Changing a minibinder against a FAS1-like dehydratase domain

The target is the FAS1-like dehydratase domain-containing protein from Dehalococcoidia bacterium.

Target sequence: MEYGQLEAGQVVSSHSYCLDSALVSDYVKAVQDDSGTLIDAEGHELVPAMAVAALSIRGVVEDLRIPGGTLHVGQEFEFSGAVAVGQSVDCVATLAQNSVRGDWRFLVVDCKVSRENDAEVMKGKSTIMIPADLGPREVGQ

Starting binder: EDFKFVIQRVRAKDKYLNREYDYLIYLKGDEIYVYDFRKKKEKKLSKEDAEIILGFPVGVLFR

A model of the two together, with the target as the first chain:
């Protein structure tokens, strides 16, 4: 793939993840957040909102093979639902903008995370600046 | 010198839990930091912790 061939409206990443307790534990330890573990009204442990966002970003970085030297300058997310441990989510990312200015390529990606039955969890926008002289990272590098 | 290299800028609003997130992950030399704009605190991150928060390996940041 060449970045110059990516078009606005194109799906650039689509992944499903099952969110387990190990993921939650790792995230909580990493942030050292004092908000603790949240439980929904039915007694289920909830996944931290920003752990869900991180999975959406992970898919984009992996599928676009984002090279070294890249800046993630604008990550803006809105959560309208939660995910319980043991649930699966679909993370879909759609290209909104692909432009070159000066030494940088700007990719703007619309990110959406949903649960079963298309229940919306998160929507967001990721702005990524890639050095204009770089292409996707090669496999094995 | 207080040189900083921005890695990831995050702003988020959780309407379900009524929470907001506003932070910057950046480099100071070879070390990774997060600045939480809501708590107004800087904290050093290990490589492992940074990768979990970022969602991707730190190696993606370098050529």
């Amino acid at each position: 793939m060449e970045y110059g061939q990516l078009e606005a409206g194109q799906v650039v990443s689509s992944h499903s993840y099952c969110l387990d307790s190990a993921l939650v534990s790792d995230y909580v330890k990493a942030v050292q957040d004092d908000s603790g573990t949240l439980i929904d009204a039915e007694g289920h442990e909830l996944v931290p909102a920003m752990a869900v966002a991180a999975l959406s970003i992970r898919g984009v970085v992996e599928d676009l093979r984002i090279p070294g030297g890249t800046l993630h300058v604008g990550q803006e997310f809105e959560f309208s639902g939660a995910v319980a441990v043991g649930q699966s989510v679909d993370c879909v990312a759609t290209l909104a903008q692909n432009s070159v200015r000066g030494d940088w390529r700007f990719l703007v990606v619309d990110c959406k995370v949903s649960r079963e039955n298309d229940a919306e969890v998160m929507k967001g926008k990721s702005t990524i600046m890639i050095p204009a002289d770089l292409g996707p990272r090669e496999v094995g590098q | 010198e207080d040189f900083k290299f921005v890695i990831q800028r995050v702003r988020a609003k959780d309407k379900y839990l009524n929470r907001e997130y506003d932070y910057l992950i950046y480099l100071k030399g070879d070390e990774i930091y997060v600045y939480d704009f809501r708590k107004k605190k800087e904290k050093k991150l290990s490589k492992e912790d940074a990768e979990i928060i970022l969602g991707f390996p730190v190696g993606v940041l370098f050529r």

Every structure and binding effect here is computed, and however believable, none has been measured.

1. We begin with four binder changes: leucine 17 to asparagine, lysine 39 to arginine, aspartate 49 to glutamine and valine 60 to leucine. On the target, Leu17 grazes Leu38, Lys39 grazes Asp33 and Asp34, Asp49 rests on Ala30, and Val60 hydrogen-bonds to Gly68, backbone to backbone. The predicted effect is positive, making this mutant the incumbent. Asn17 settles against Leu38, Arg39 forms a salt bridge with Asp33, and Gln49 keeps Ala30. Leu60 bonds to Gly69 and reaches target Arg137. The added contacts plausibly help, though no single change can claim the credit.

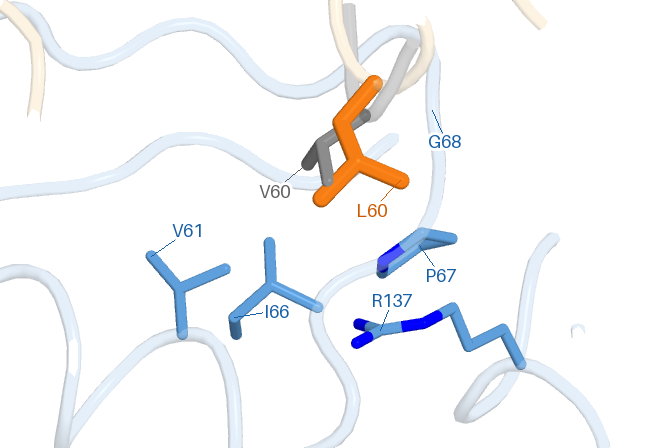
Valine 60 to leucine near target Pro67, Gly68 and Arg137, with the old side chain gray, the new orange and target residues blue. Dashes in these pictures mark polar contacts in a single prediction; the text follows the consensus of the predictions, so the two can differ.

2. Next come valine 10 to glycine, alanine 12 to glycine, tyrosine 16 to alanine and glutamine 49 to asparagine. On the target, Val10 covers Met50, Gln75 and Phe77, Ala12 meets Phe77, Tyr16 lies along Ser80 to Ala82, and Gln49 touches Ala30. The mutant comes out far behind in the prediction. Asn49 holds its contact, but the other three only skim the surface. Lost packing and a floppier, glycine-rich strand are likely causes.

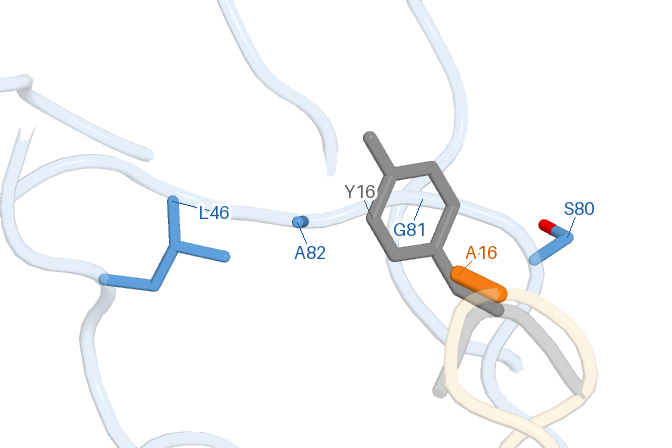
Tyrosine 16 to alanine beside target Ser80, Gly81 and Ala82.

3. Now take lysine 13 to glycine, tyrosine 16 to asparagine, arginine 19 to valine and arginine 39 to asparagine. Lys13 pairs its backbone with target Phe77 and Phe79, while the others touch the target's Ser80 loop, Leu38 and Asp33, respectively. Binding is predicted to weaken sharply. Gly13 keeps only its Phe79 bond and the rest lose steady contact, suggesting that several anchors go at once.

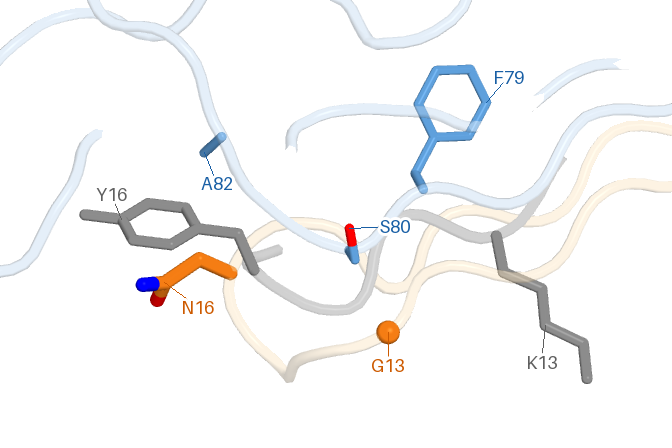
Lysine 13 to glycine and tyrosine 16 to asparagine near target Phe79, Ser80 and Ala82, with the old binder overlaid on the new pose.

4. Here we change only glutamine 8 to asparagine, where the binder's first strand leans on target His72. The predicted effect is strongly negative. Asn8 still touches His72 and now hydrogen-bonds to its backbone, while binder Ile7 and Arg9 lose their backbone bonds to it. The shorter amide may, in this setting, compete with the pairing between strands.

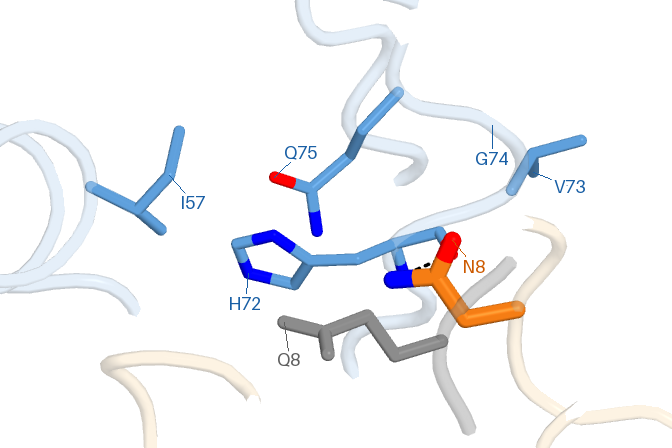
Glutamine 8 to asparagine beside target His72, Gly74 and Gln75.

5. At the binder's tail, we try arginine 63 to glutamine. The arginine forms a salt bridge with target Asp133 and lies against Leu134. This mutant comes out behind in the prediction. Gln63 merely brushes target Gly68 and Gly69, and binder Phe62 loses its backbone bond to Gly69. A long, positive side chain apparently helps tether the tail.

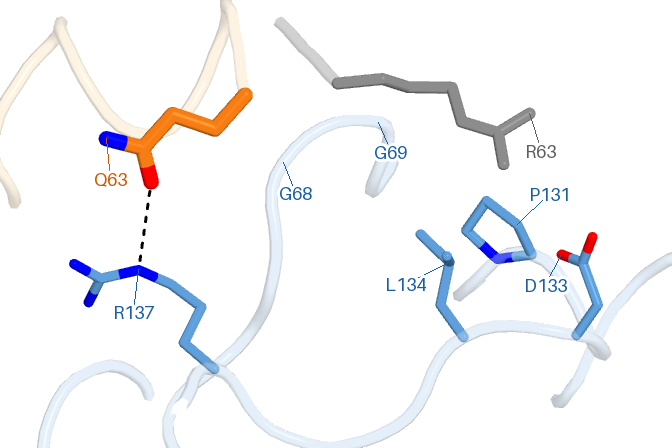
Arginine 63 to glutamine near target Gly69, Asp133 and Leu134.

6. Consider glutamine 8 to valine together with alanine 12, tyrosine 16 and arginine 63 each to glutamate. Their target partners are His72, Phe77, the Ser80 loop and Asp133, in that order. The changes are predicted to weaken binding greatly, and no reliable arrangement of the complex emerges. We can only suspect that glutamate is unwelcome against an aromatic ring or near an aspartate.

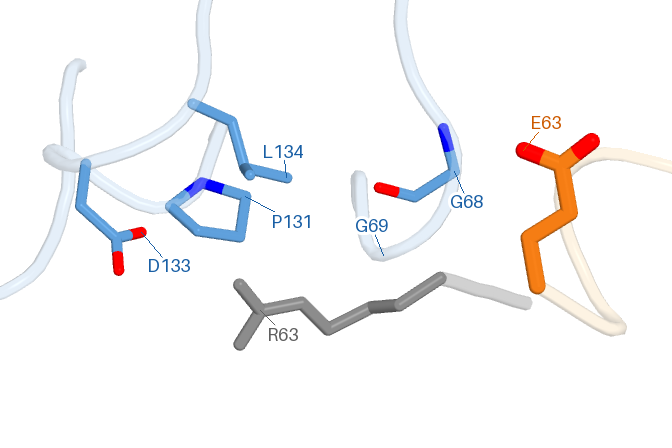
Arginine 63 to glutamate near target Asp133 and Leu134.

7. This mutant has tyrosine 16 to phenylalanine, isoleucine 53 to leucine, phenylalanine 56 to leucine and leucine 61 to arginine. On the target, Tyr16 covers the Ser80 loop, Ile53 meets Ala30 and Val31, Phe56 contacts Ile57, Val61 and His72, and Leu61 grazes Gly69. It comes out well behind in the prediction. Phe16 preserves its contacts and Arg61 stays peripheral, but Leu53 trades Ala30 for Tyr27 and Leu56 loses Ile57. Shape may matter here as much as hydrophobicity.

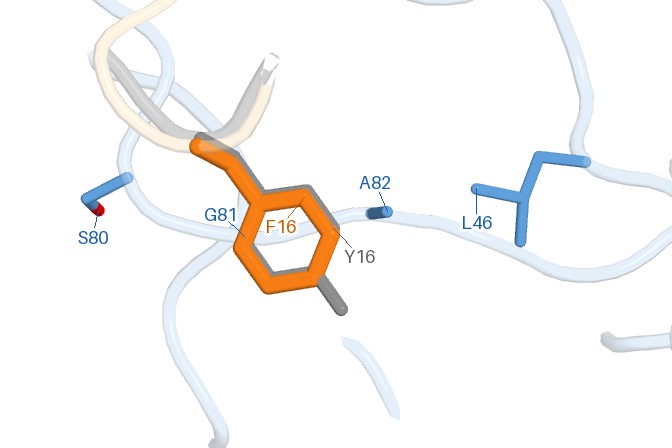
Tyrosine 16 to phenylalanine beside target Ser80, Gly81 and Ala82.

8. We move to glutamine 8 to leucine, arginine 39 to asparagine, and both glutamine 49 and isoleucine 53 to tryptophan. The originals touch target His72, Asp33, Ala30, and Ala30 with Val31, respectively. The predicted effect is large and negative. Leu8 broadens its contacts, Trp49 adds target Asp26, and Trp53 reaches Leu23, Tyr27 and Leu55. Yet the Asp33 salt bridge and the backbone bonds to His72 disappear. The bulky rings may push the binder out of position.

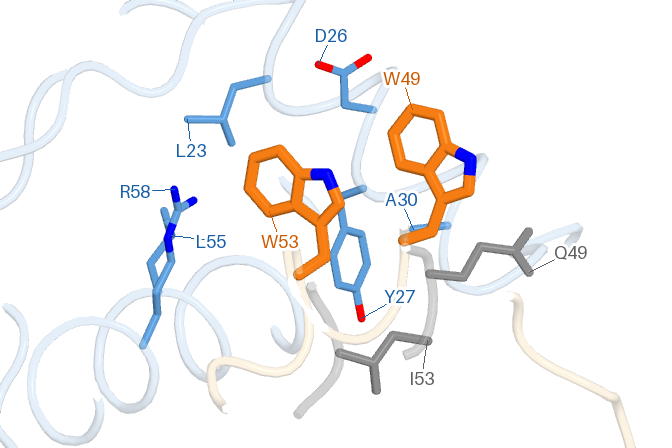
Glutamine 49 and isoleucine 53 to tryptophan near target Asp26, Tyr27 and Ala30, with the old binder overlaid on the new pose.

9. Then we have alanine 12 to phenylalanine, tyrosine 16 to tryptophan, lysine 44 to arginine and arginine 63 to glutamine. Lys44 has no stable partner, while Ala12, Tyr16 and Arg63 engage target Phe77, the Ser80 loop and Asp133. In the prediction the mutant falls far behind, without a trustworthy placement. Crowding at position 12 could be compounding the cost already seen for Gln63.

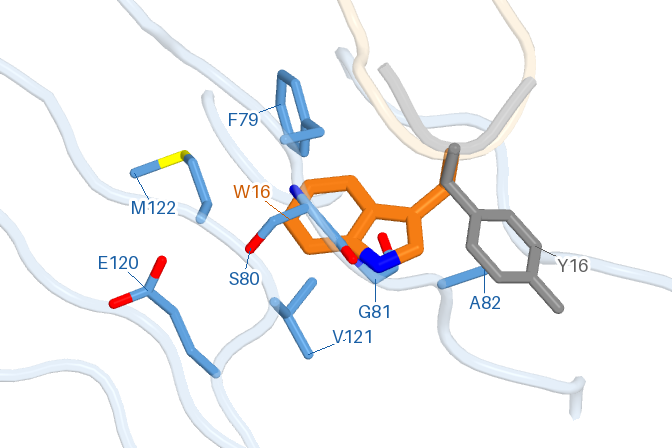
Tyrosine 16 to tryptophan near target Ser80, Gly81 and Ala82, with the mutant overlaid on the incumbent's pose.

10. On the binder's second strand we change leucine 24 to valine, a position with no lasting target contact. This is predicted to strengthen binding, and the mutant becomes the incumbent. Val24 has no steady partner either, so contacts do not explain the result. Valine's preference for strands might stabilize the binder's own sheet.

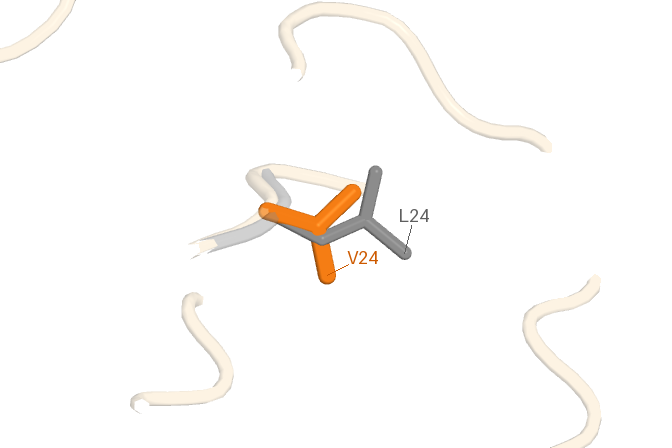
Leucine 24 to valine, with no target residue near enough to draw.

11. Next are glutamine 8 to asparagine, aspartate 14 to asparagine, tyrosine 16 to valine and isoleucine 53 to histidine. These touch target His72, Phe79, the Ser80 loop, and Ala30 with Val31, respectively. The predicted effect is negative. Asn14 keeps Phe79, but Val16 loses Ala82 and His53 loses Ala30, so thinner packing may contribute. Asn8 now bonds to target Gln75 and the strand pairing survives, perhaps explaining a milder setback than in mutant 4.

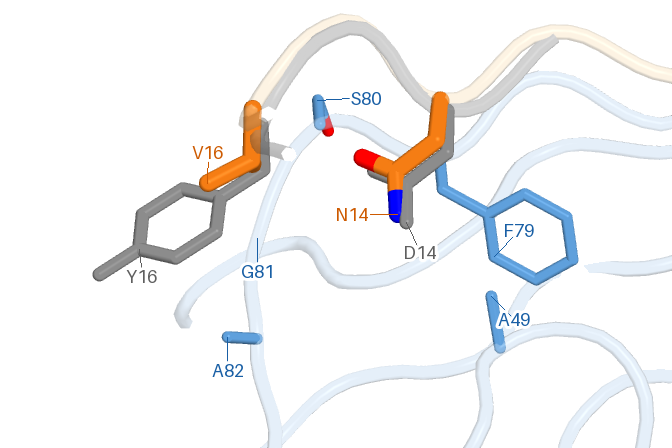
Tyrosine 16 to valine and aspartate 14 to asparagine near target Phe79, Ser80 and Ala82.

12. Take valine 6 to alanine, glutamine 8 to glutamate, isoleucine 52 to proline and arginine 63 to leucine. On the target, Val6 skims Leu71, Gln8 meets His72, Ile52 spans Asp26, Tyr27 and Ala30, and Arg63 pairs with Asp133. Binding is predicted to weaken substantially. Ala6 and Glu8 keep the same partners, but Pro52 loses Asp26, and Leu63 gives up the salt bridge to rest on Gly68 and Gly69. Proline, lacking a backbone hydrogen-bond donor, may also distort the binder's helix.

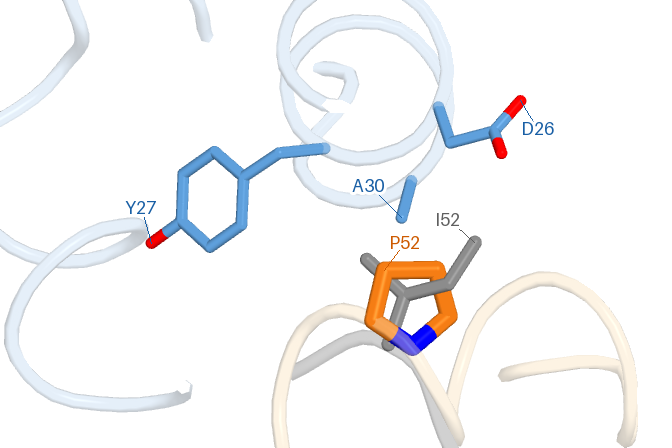
Isoleucine 52 to proline against target Asp26, Tyr27 and Ala30.

13. Now we combine alanine 12 to valine, asparagine 17 to phenylalanine, arginine 19 to glycine and isoleucine 53 to glutamate. Ala12 touches target Phe77, Asn17 and Arg19 share Leu38, and Ile53 covers Ala30 and Val31. The predicted effect is heavily negative, with no dependable complex to inspect. Plausibly valine is already too large at 12, or the nonpolar patch opposite 53 resists a charge.

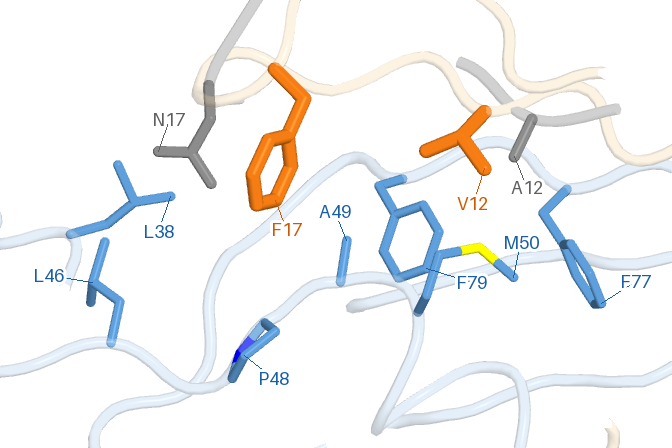
Alanine 12 to valine and asparagine 17 to phenylalanine near target Leu38, Met50 and Phe77.

14. Here are glutamine 8 to asparagine, valine 10 to serine, arginine 39 to lysine and lysine 43 to isoleucine. On the target, Gln8 meets His72, Val10 covers Met50, Gln75 and Phe77, Arg39 pairs with Asp33, and Lys43 bonds to the backbone of Val31 and Gln32. The prediction puts this mutant far behind. Lys39 retains the salt bridge, but Ile43 only rests on Gln32, and Ser10 swaps its packing for a bond to Gln75. Asn8 bonds to both Gln75 and the His72 backbone, and the strand pairing at His72 again breaks. The new hydrogen bonds seem poor compensation.

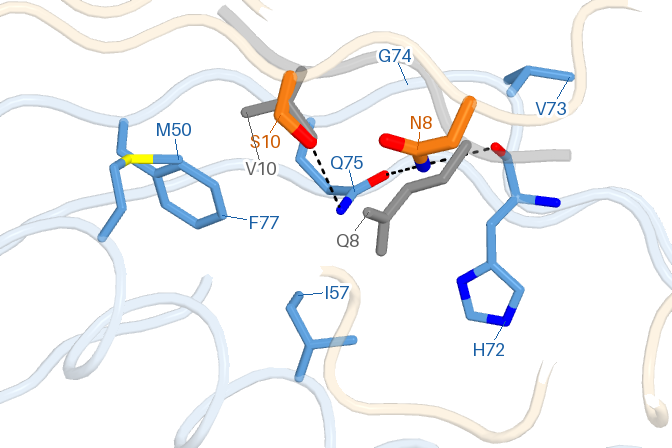
Glutamine 8 to asparagine and valine 10 to serine near target Met50, His72 and Gln75.

15. We turn to alanine 12 to tryptophan, lysine 13 to phenylalanine, asparagine 17 to methionine and isoleucine 53 to leucine. Their target partners are Phe77, the Phe77 and Phe79 backbone, Leu38, and Ala30 with Val31. The changes are predicted to weaken binding severely, leaving the binder's position uncertain. Every enlargement of Ala12 has accompanied such uncertainty, which suggests a tight space, although none was tested alone.

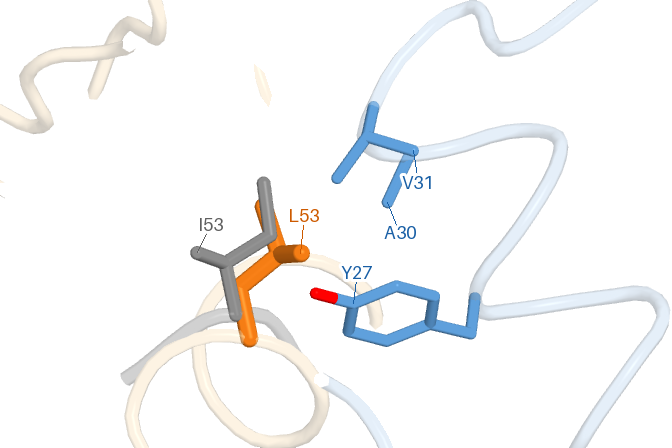
Isoleucine 53 to leucine beside target Tyr27, Ala30 and Val31.

16. Consider lysine 15 to leucine by itself. The lysine lies against target Glu78, forms a salt bridge with it, and bonds through its backbone to Phe79. The mutant comes out behind in the prediction. Leu15 preserves the packing and backbone bond, so the missing charge is the likeliest reason.

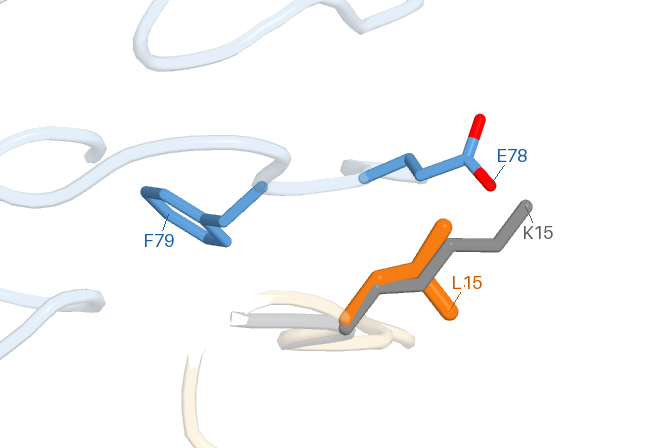
Lysine 15 to leucine beside target Glu78 and Phe79.

The best design overall is mutant 10, which carries Asn17, Val24, Arg39, Gln49 and Leu60. It comes out ahead of the starting binder in the prediction, with a confidently modelled interface.

Final binder: EDFKFVIQRVRAKDKYNNREYDYVIYLKGDEIYVYDFRRKKEKKLSKEQAEIILGFPVGLLFR

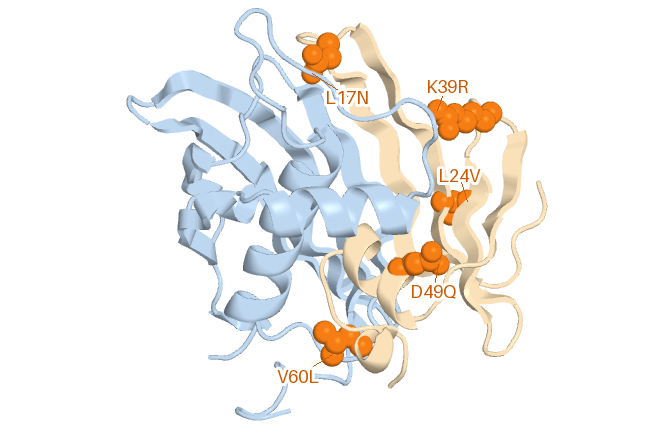
The final complex, with the target pale blue, the binder pale orange and side chains that differ from the start as orange spheres.

So what does this target want? The predictions favor a binder strand, residues 7 to 15, paired backbone to backbone with target His72 through Phe79. Single changes support glutamine over asparagine at binder position 8, positive side chains at 15 and 63 facing target Glu78 and Asp133, and valine at 24, away from the interface.

Grouped changes give less certain guidance. They favor the binder's Val10 against target Met50 and Phe77, a small Ala12, and an aromatic residue at 16 over the Ser80 loop. They also favor Ile52 and Ile53 on the target helix around Ala30, Phe56 against Ile57, and Arg39 facing Asp33. The predictions discourage glycine in the pairing strand, bulk at 12, proline in the helix, and new side-chain contacts that come at the expense of backbone bonds to target His72.